The target, a DUF3768 domain-containing protein from the Agrobacterium tumefaciens complex: MGCAFKQNISGNAAGRAAAIREKNDAFRKSLSSGRVVLTPGVTNLNADHQRAVISGMKDFDDFSTDNDPYGEHDFGAVTVEDAVFFWKIDYYDLDLQFGSSDPADDDVTCRVLTIMRADEY

The starting binder, an antibody Fv: VH: EVQLVQSGAEVKKPGESLRISCKGSGYSFAFHHIEWVRQMPGKGLEWMGDIDPFFSVKNYSPSFQGHVTISADKSISTAYLQWSSLKASDTAMYYCARDGLIRGRIKGYWGQGTLVTVSS VL: DIVMTQTPLSLPVTPGEPASISCKSSQSLHDDDNDINFVTWYLQKPGQSPQLLIYWASRRASGVPDRFSGSGSGTDFTLKISRVEAEDVGVYYCQNGYEYPPTFGQGTKLEIK

In silico complex, binder last:
């Protein structure tokens, strides 16, 4: 993942996870405010199956301490027809050279959503 | 099974260039970060940086930014660490490691290490 | 950068006795929202690559024996071995798992005495 840890951002950190979470939720549900990557485990599915995976991801709300330790809603897993799929959001700079300097700021952040089949992991 | 296999030991002189490699197998290489860790002789571990092989997006430790280059070629499932001009202080063991699924929870997939010796 | 300070740096132990290693961070590694402390512990056995022992301060990685336990909060963390075995020899590292860069402690060399 491009930003495996929090960026070291000075200033008031209160509410930063909530701001990131709101942007992640909006992107996950709209798919319009960032870049979406489907791995071969997803692209090899028929169209109905792909739609079911994406719909399951959009409806996902089972965040817990174990799967969402930073509280940013940047990862989840869905089961469709007995297969498990993971989705994750990464925060990169606009030029895709480095991790974002501030994931709460769309002016410096390119969000990338990746959907993969669990056995690709 | 997940495996990370690194290139062999190197003996170099100061000023020479070097690229060492880390080849991943048993998983979808392009979609998982590879990180590099240095261990100088008799010293502790130092995190150098990581890379997303799919987009080639990198994070460097401030101590290593500008001193090494991290790269990847996802078509052959390989990450690289390279120096344009080695120094004697670059003598160390270098490990690659693969990140885990969930942020902040690092899995224990490590390469075997590559010993780099730089001496005049 | 967050500084991780380990004590002691050298720890001779008689087999069968407990061992305790301290790790202190220069900043809190505690996430208030999820009540997680982002500290990772590794063991590097002689001649081997590091191996994961503990993540999130207290969670044992798969295959790690019950005699290893982690605890602590905020800036103060501890790794304990309830009864040291010969196979536990090596250097133990804590690591900041909270923010970039994920810095390591200096290491604690555990030896059988």
């Amino acid at each position: 993942m491009g930003c495996a840890f929090k960026q070291n951002i000075s200033g008031n950190a209160a509410g930063r996870a909530a701001a990131i979470r709101e942007k992640n939720d909006a992107f996950r549900k709209s798919l319009s405010s960032g870049r979406v990557v489907l791995t071969p485990g997803v692209t090899n599915l028929n169209a109905d199956h792909q739609r079911a995976v994406i719909s399951g991801m959009k409806d996902f709300d089972d965040f817990s301490t174990d799967n969402d330790p930073y509280g940013e809603h940047d990862f989840g897993a869905v089961t469709v027809e007995d297969a498990v799929f993971f989705w994750k959001i990464d925060y990169y700079d606009l030029d895709l050279q480095f991790g974002s300097s501030d994931p709460a700021d769309d002016d410096v952040t390119c969000r990338v959503l990746t959907i993969m089949r669990a056995d690709e992991y | 099974e997940v495996q990370l296999v690194q290139s062999g030991a190197e003996v170099k002189k100061p000023g020479e260039s070097l690229r060492i490699s880390c080849k991943g197998s048993g998983y979808s290489f392009a979609f998982h970060h590879i990180e590099w860790v240095r261990q100088m002789p008799g010293k502790g571990l130092e995190w150098m940086g990581d890379i997303d092989p799919f987009f080639s997006v990198k994070n460097y430790s401030p101590s290593f930014q500008g001193h090494v280059t991290i790269s990847a070629d996802k078509s052959i499932s390989t990450a690289y660490l390279q120096w344009s001009s080695l120094k004697a202080s670059d003598t160390a063991m270098y490990y690659c490691a693969r990140d885990g699924l969930i942020r902040g929870r690092i899995k224990g997939y490590w390469g075997q290490g590559t010993l780099v010796t730089v001496s005049s | 950068d967050i500084v991780m300070t380990q004590t002691p740096l050298s720890l001779p132990v008689t087999p069968g006795e407990p061992a305790s290693i301290s790790c202190k961070s220069s900043q809190s590694l505690h996430d208030d929202d999820n009540d997680i402390n982002f500290v990772t512990w590794y063991l590097q056995k002689p001649g081997q690559s590091p191996q994961l022992l503990i993540y999130w301060a207290s969670r044992r990685a798969s295959g790690v024996p019950d005699r290893f336990s982690g605890s602590g909060s905020g800036t103060d963390f501890t790794l304990k071995i309830s009864r040291v075995e010969a196979e536990d020899v090596g250097v133990y590292y804590c690591q900041n798992g909270y923010e970039y860069p994920p810095t390591f402690g200096q290491g604690t060399k555990l030896e059988i005495k």

Binder residues are marked HC (heavy chain) or LC (light chain), and unmarked residues belong to the target. Numbering is sequential along each chain. In the starting model, the light chain gathered around the target loop from T65 to Y70 and reached the N-terminal segment. CDR-H2 lay against V37, Y92, L96 and F98, while CDR-H3 met F75, F86, Y121 and the acidic pair E72 and D74. All structures and outcomes were computed predictions rather than measurements.

Given HC F54Y/LC D33Y, the binder was predicted to bind better. LC D33 had only grazed A17, whereas the tyrosine rested against R21 and G71 and hydrogen-bonded to H73. Either ring at HC 54 contacted V37. The added contacts suggested that LC Y33 mattered more, although the swaps were not separated. This candidate became the parent sequence.

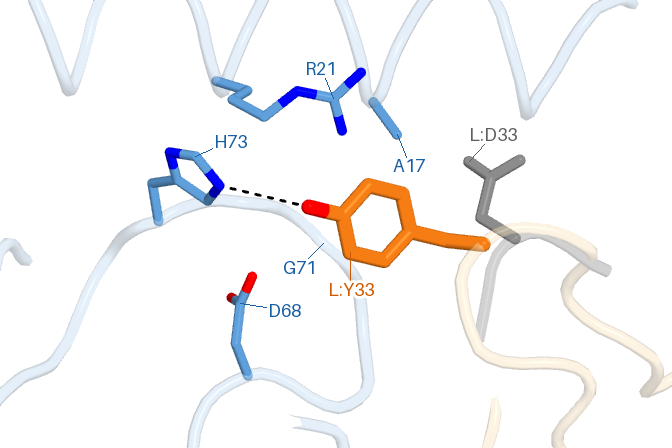
LC D33Y near A17, R21, G71 and H73, with the old side chain gray, the new one orange and target residues blue. Dashes in these pictures mark polar contacts in a single prediction; the text goes by what most predictions agree on, which may be fewer bonds.

The HC S28D/LC F38Y candidate sharply reduced predicted binding relative to the parent sequence. HC S28 had hydrogen-bonded to the E120 backbone, and LC F38 had lain against P69 and Y70. The candidate could not be placed reliably, so repulsion from E120 and crowding by the added hydroxyl remained conjectures.

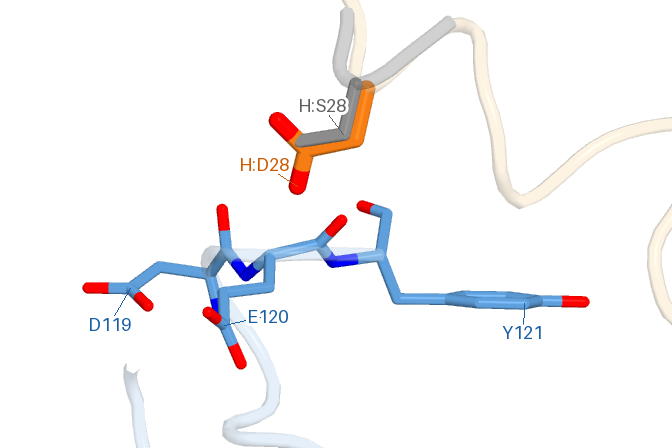
HC S28D laid onto the earlier design's pose, beside D119, E120 and Y121.

Once HC R105F/LC Y33K was made, the modelled interaction was severely undermined. HC R105 had touched A4 and F5 and hydrogen-bonded to Y70, but the phenylalanine found no lasting partner. At LC 33, lysine replaced aromatic packing with a positive charge near R21, a probable source of repulsion.

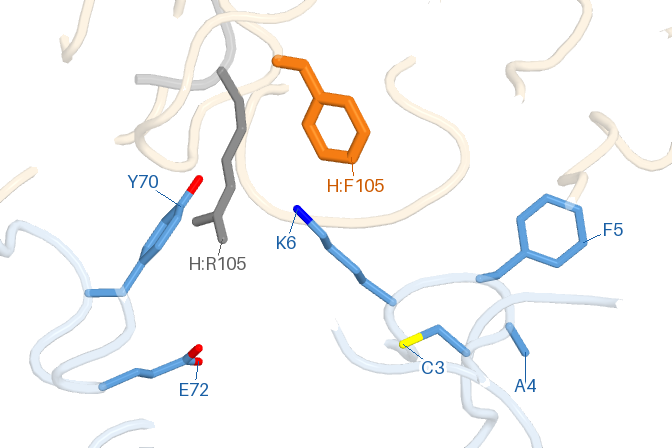
HC R105F with A4, F5, Y70 and E72.

The predicted outcome for HC S56I/LC F38L, compared with the parent sequence, was a large loss. HC S56 had only brushed Q97, while LC F38 had covered P69 and Y70. Leucine may have matched those rings less well than phenylalanine, but no dependable binding pose emerged to support this.

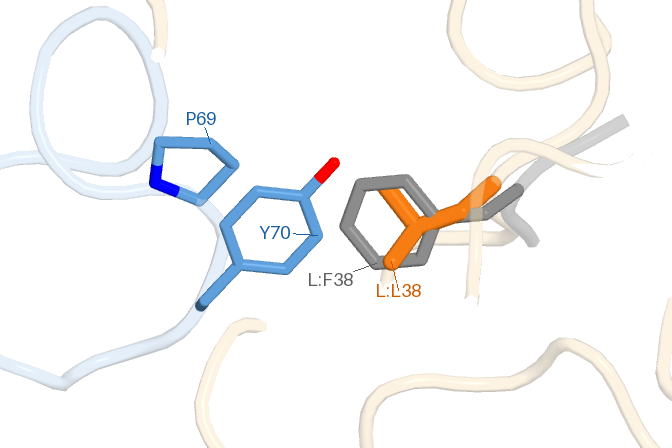
LC F38L beside P69 and Y70.

LC W56N/LC Y100I was evaluated and was predicted to bind more weakly than the parent sequence. LC W56 had spanned T65, D66 and P69, whereas asparagine scarcely reached P69. Isoleucine at LC 100 lost the tyrosine's contacts with C3 and K6, including a backbone hydrogen bond. Both swaps removed aromatic surface, and either could have been responsible.

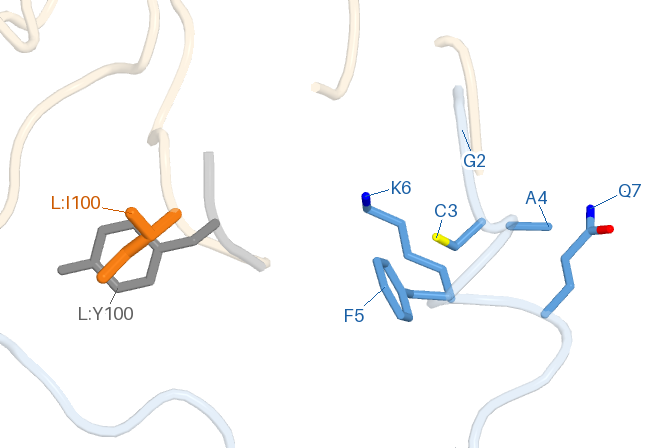
LC Y100I with the target segment from G2 to Q7.

With HC D52S/LC N34S, the binder was expected to bind about as well as the parent sequence. Serine at HC 52 kept the hydrogen bond to Y92 and removed a negative charge near D90. Serine at LC 34 still bonded to the P69 backbone but no longer to T65 or D68. These effects were perhaps small or offsetting, and the parent sequence was retained.

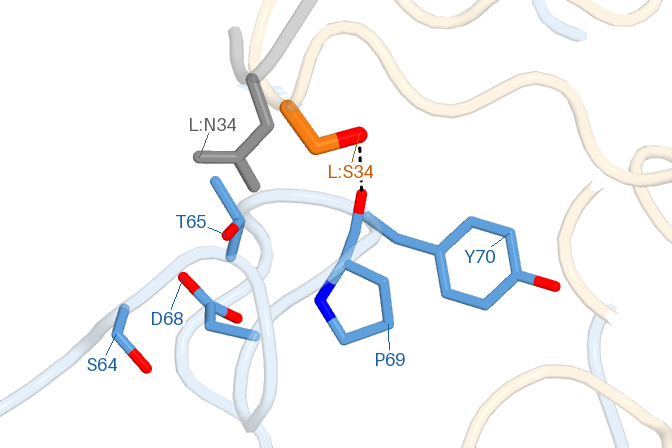
LC N34S near T65, D68 and P69.

The HC R103T/LC N34S candidate reduced predicted binding. HC R103 had formed a salt bridge with D74 and touched M1 and F75. The short, neutral threonine met N67 instead, and the pose shifted. Because LC N34S had been tolerated in the preceding pair, loss of the arginine was the likelier cause.

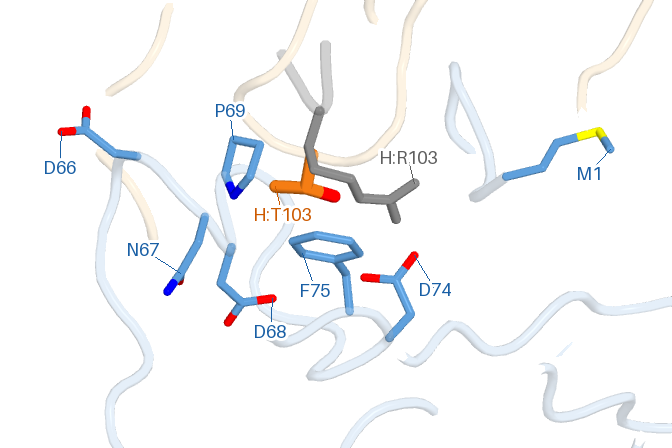
HC R103T with M1, N67, D74 and F75.

After HC F31Y/HC D52N, the modelled interaction stayed about as strong as before. At HC 31, tyrosine kept T39, added V37 and T114, and exchanged a backbone hydrogen bond with M1 for one with K88. Asparagine at HC 52 preserved the bond to Y92. Removing the charge near D90 again brought no evident benefit, and neither swap was kept.

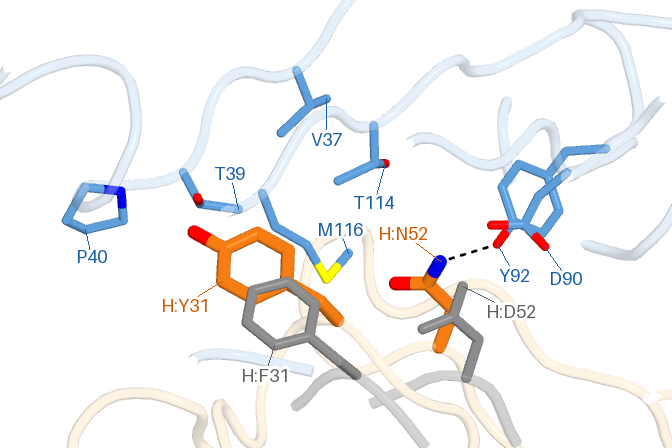
HC F31Y/HC D52N with V37, T39, D90, Y92 and T114.

For LC I36S/LC F38R, the computed binding outcome was a loss. LC S36 hydrogen-bonded to the P69 backbone but gave up the isoleucine's contact with T65. LC R38 kept Y70 and formed a salt bridge with E72, but left P69. The binder moved on the target, and the new polar contacts apparently did not repay the lost nonpolar packing.

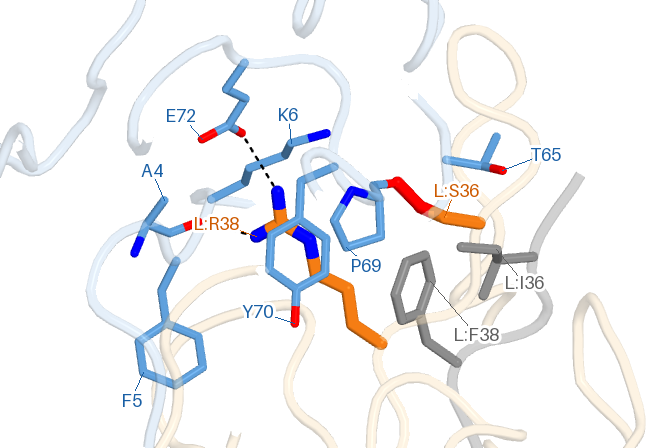
LC I36S/LC F38R near T65, P69, Y70 and E72.

On evaluation, HC Y54I/LC N34S was predicted to bind less strongly than the parent sequence. Isoleucine at HC 54 lost V37 and only skimmed K88, and neighbouring HC F55 also came off V37. LC S34 behaved as before, so the loosened hydrophobic contact in CDR-H2 was the more plausible explanation.

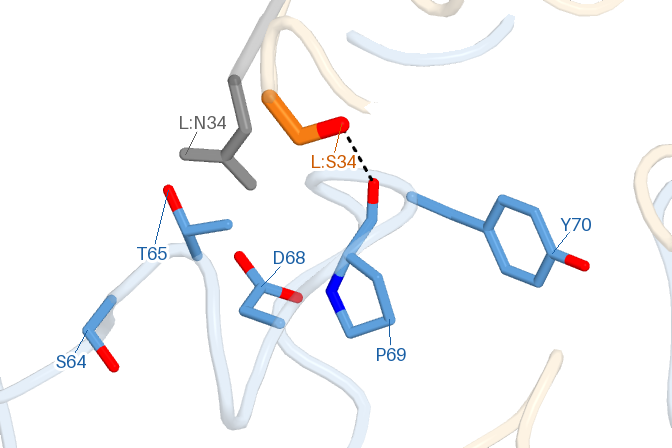
LC N34S with S64, T65, D68, P69 and Y70.

Given HC D52V/HC Y54L, the binder was expected to bind worse. Valine at HC 52 could not form the hydrogen bond to Y92 that aspartate, serine and asparagine had all supplied. Leucine at HC 54 still touched V37. The missing bond offered one explanation, though loss of the HC 54 ring could also have contributed.

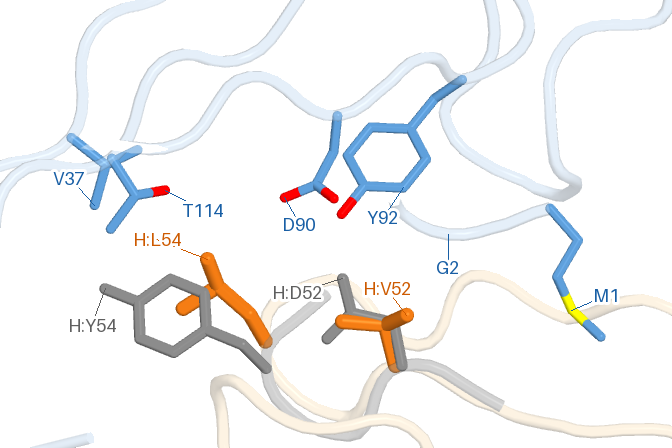
HC D52V/HC Y54L near V37, D90 and Y92.

The LC D31V/LC N34T candidate improved predicted binding and became the parent sequence. LC D31 had made only glancing contact with P69 and Y70, whereas valine settled against Y70. Threonine at LC 34, like serine, kept the bond to the P69 backbone and lost those to T65 and D68, but it lay against both P69 and Y70. Small, branched side chains seemed to suit these two rings.

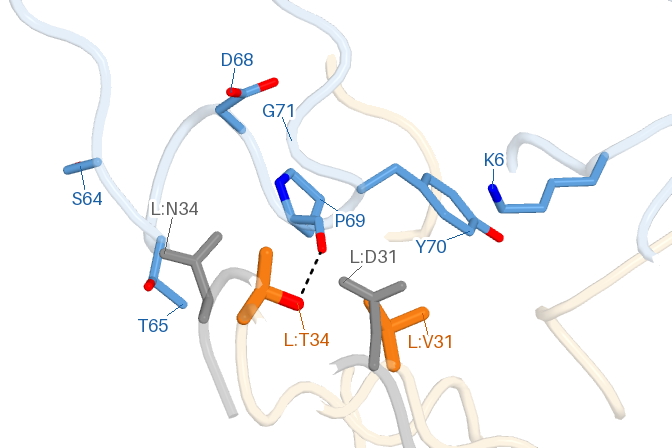
LC D31V/LC N34T beside T65, D68, P69 and Y70.

Once HC V57L/LC Y100W was introduced, the predicted interaction was weakened. Leucine at HC 57 touched the same residues as valine: Y92, L96, Q97 and F98. Tryptophan at LC 100 leaned on K6 but lost the backbone bond to it and the contact with F5, while LC V31 slipped off Y70. Extra bulk at either position may have disturbed the fit.

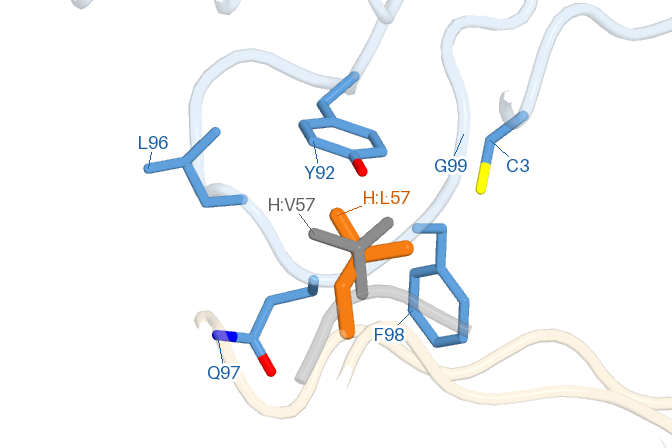
HC V57L with Y92, L96, Q97 and F98.

The predicted result for HC F31T/HC H32Y was a wash, leaving the parent sequence in place. Threonine at HC 31 traded V37, T39 and P40 for M116 and a backbone hydrogen bond with K88. HC Y32 lacked the histidine's contact with Y121, and HC L101 also stopped packing there. The contacts did not explain why these losses cost so little.

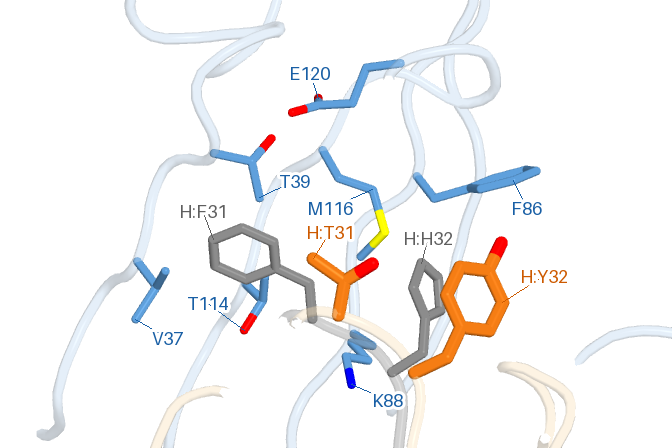
HC F31T/HC H32Y with V37, T39, K88 and M116.

HC I106G/HC K107I was evaluated and was predicted to bind more strongly than the parent sequence, which it replaced. Neither new residue held a steady contact, and the one between HC I106 and C3 disappeared. The pose shifted, however, with new hydrogen bonds from HC R98 to Y121 and from HC R105 to the D66 backbone. The benefit was probably indirect, perhaps because glycine allowed CDR-H3 to rearrange.

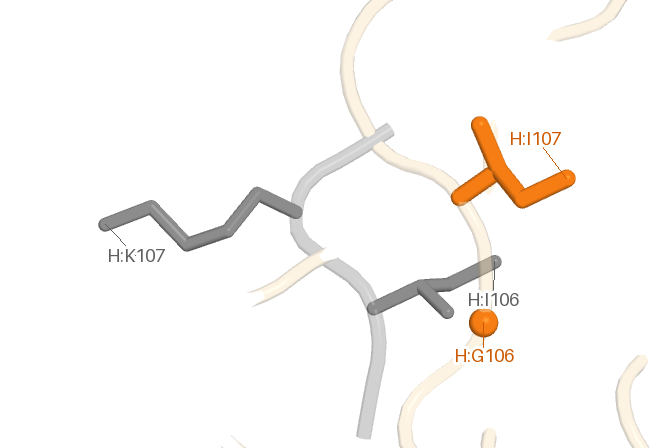
HC I106G/HC K107I, with the old binder laid onto the new pose and no target residue near enough to draw.

With HC F31Y/HC G100P, the binder was expected to bind better, and both swaps were carried forward. HC Y31 covered V37, T39 and P40 as phenylalanine had, and HC P100, like glycine, hardly reached Y121. Nearby, HC Y27 gained contact with Y121 and HC H32 bonded to the E120 backbone. HC F31Y had given no gain in an earlier pairing, so proline may have helped by stiffening the loop, but its effect was not isolated.

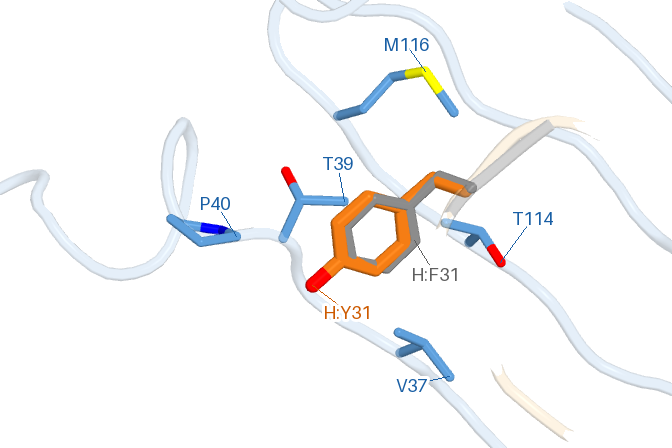
HC F31Y beside V37, T39 and P40.

The LC G97L/LC Y100M candidate did essentially nothing to predicted binding and was not adopted. The hydrogen bond from LC 97 to Y70 used the binder's backbone and survived the larger side chain. Methionine at LC 100 kept C3 and added M1 and F5, suggesting that a flexible nonpolar side chain could stand in for tyrosine.

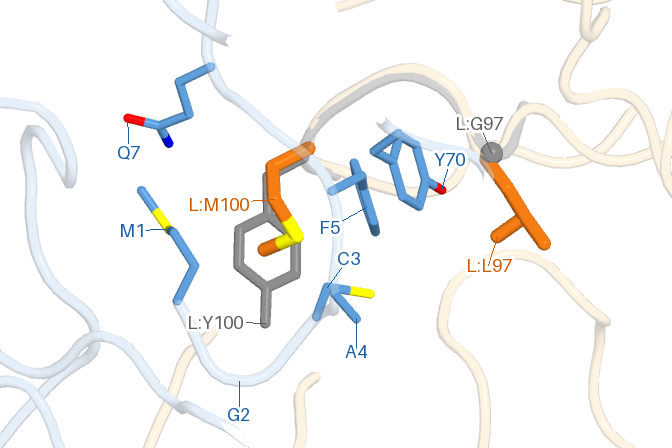
LC G97L/LC Y100M with M1, C3, F5 and Y70.

The best design combined HC F31Y/F54Y/G100P/I106G/K107I with LC D31V/D33Y/N34T. It was predicted to bind far better than the starting Fv, and its interface was modelled with confidence.

Its sequence: VH: EVQLVQSGAEVKKPGESLRISCKGSGYSFAYHHIEWVRQMPGKGLEWMGDIDPYFSVKNYSPSFQGHVTISADKSISTAYLQWSSLKASDTAMYYCARDPLIRGRGIGYWGQGTLVTVSS VL: DIVMTQTPLSLPVTPGEPASISCKSSQSLHVDYTDINFVTWYLQKPGQSPQLLIYWASRRASGVPDRFSGSGSGTDFTLKISRVEAEDVGVYYCQNGYEYPPTFGQGTKLEIK

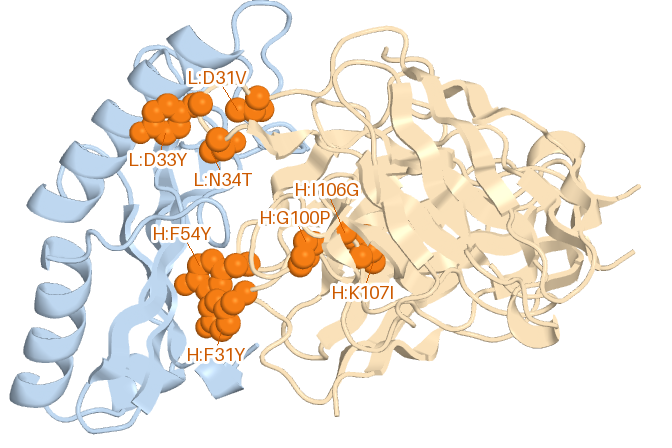
The whole final complex, with the target pale blue, the binder pale orange and side chains that differ from the start as orange spheres.

Because swaps came in pairs, preferences at single positions remained inferences. The predictions favored a largely nonpolar cradle for P69 and Y70, formed by aromatic LC F38 and LC W56 and by branched LC V31, LC T34, LC I36 and HC I102, with LC Y33 extending it to R21 and G71. Arginines met the nearby acids, HC R103 pairing with E72 and D74 and LC R59 with D66, while HC R105 bonded to the target backbone. In CDR-H2, they favored aromatic HC 54 and HC 55 against V37, valine at HC 57 against L96 and F98, and a hydrogen-bonding partner for Y92 at HC 52, charged or not. HC L101 met F75, F86 and Y121, and CDR-H3 swaps that made little contact themselves accompanied new bonds to E120 and Y121.

The predictions argued against replacing LC F38, placing a positive charge beside R21, or removing HC R103 or HC R105. Weaker predicted binding also accompanied aliphatic residues at HC 52 or HC 54, an acid beside E120, a smaller residue at LC 56, and isoleucine or tryptophan at LC 100.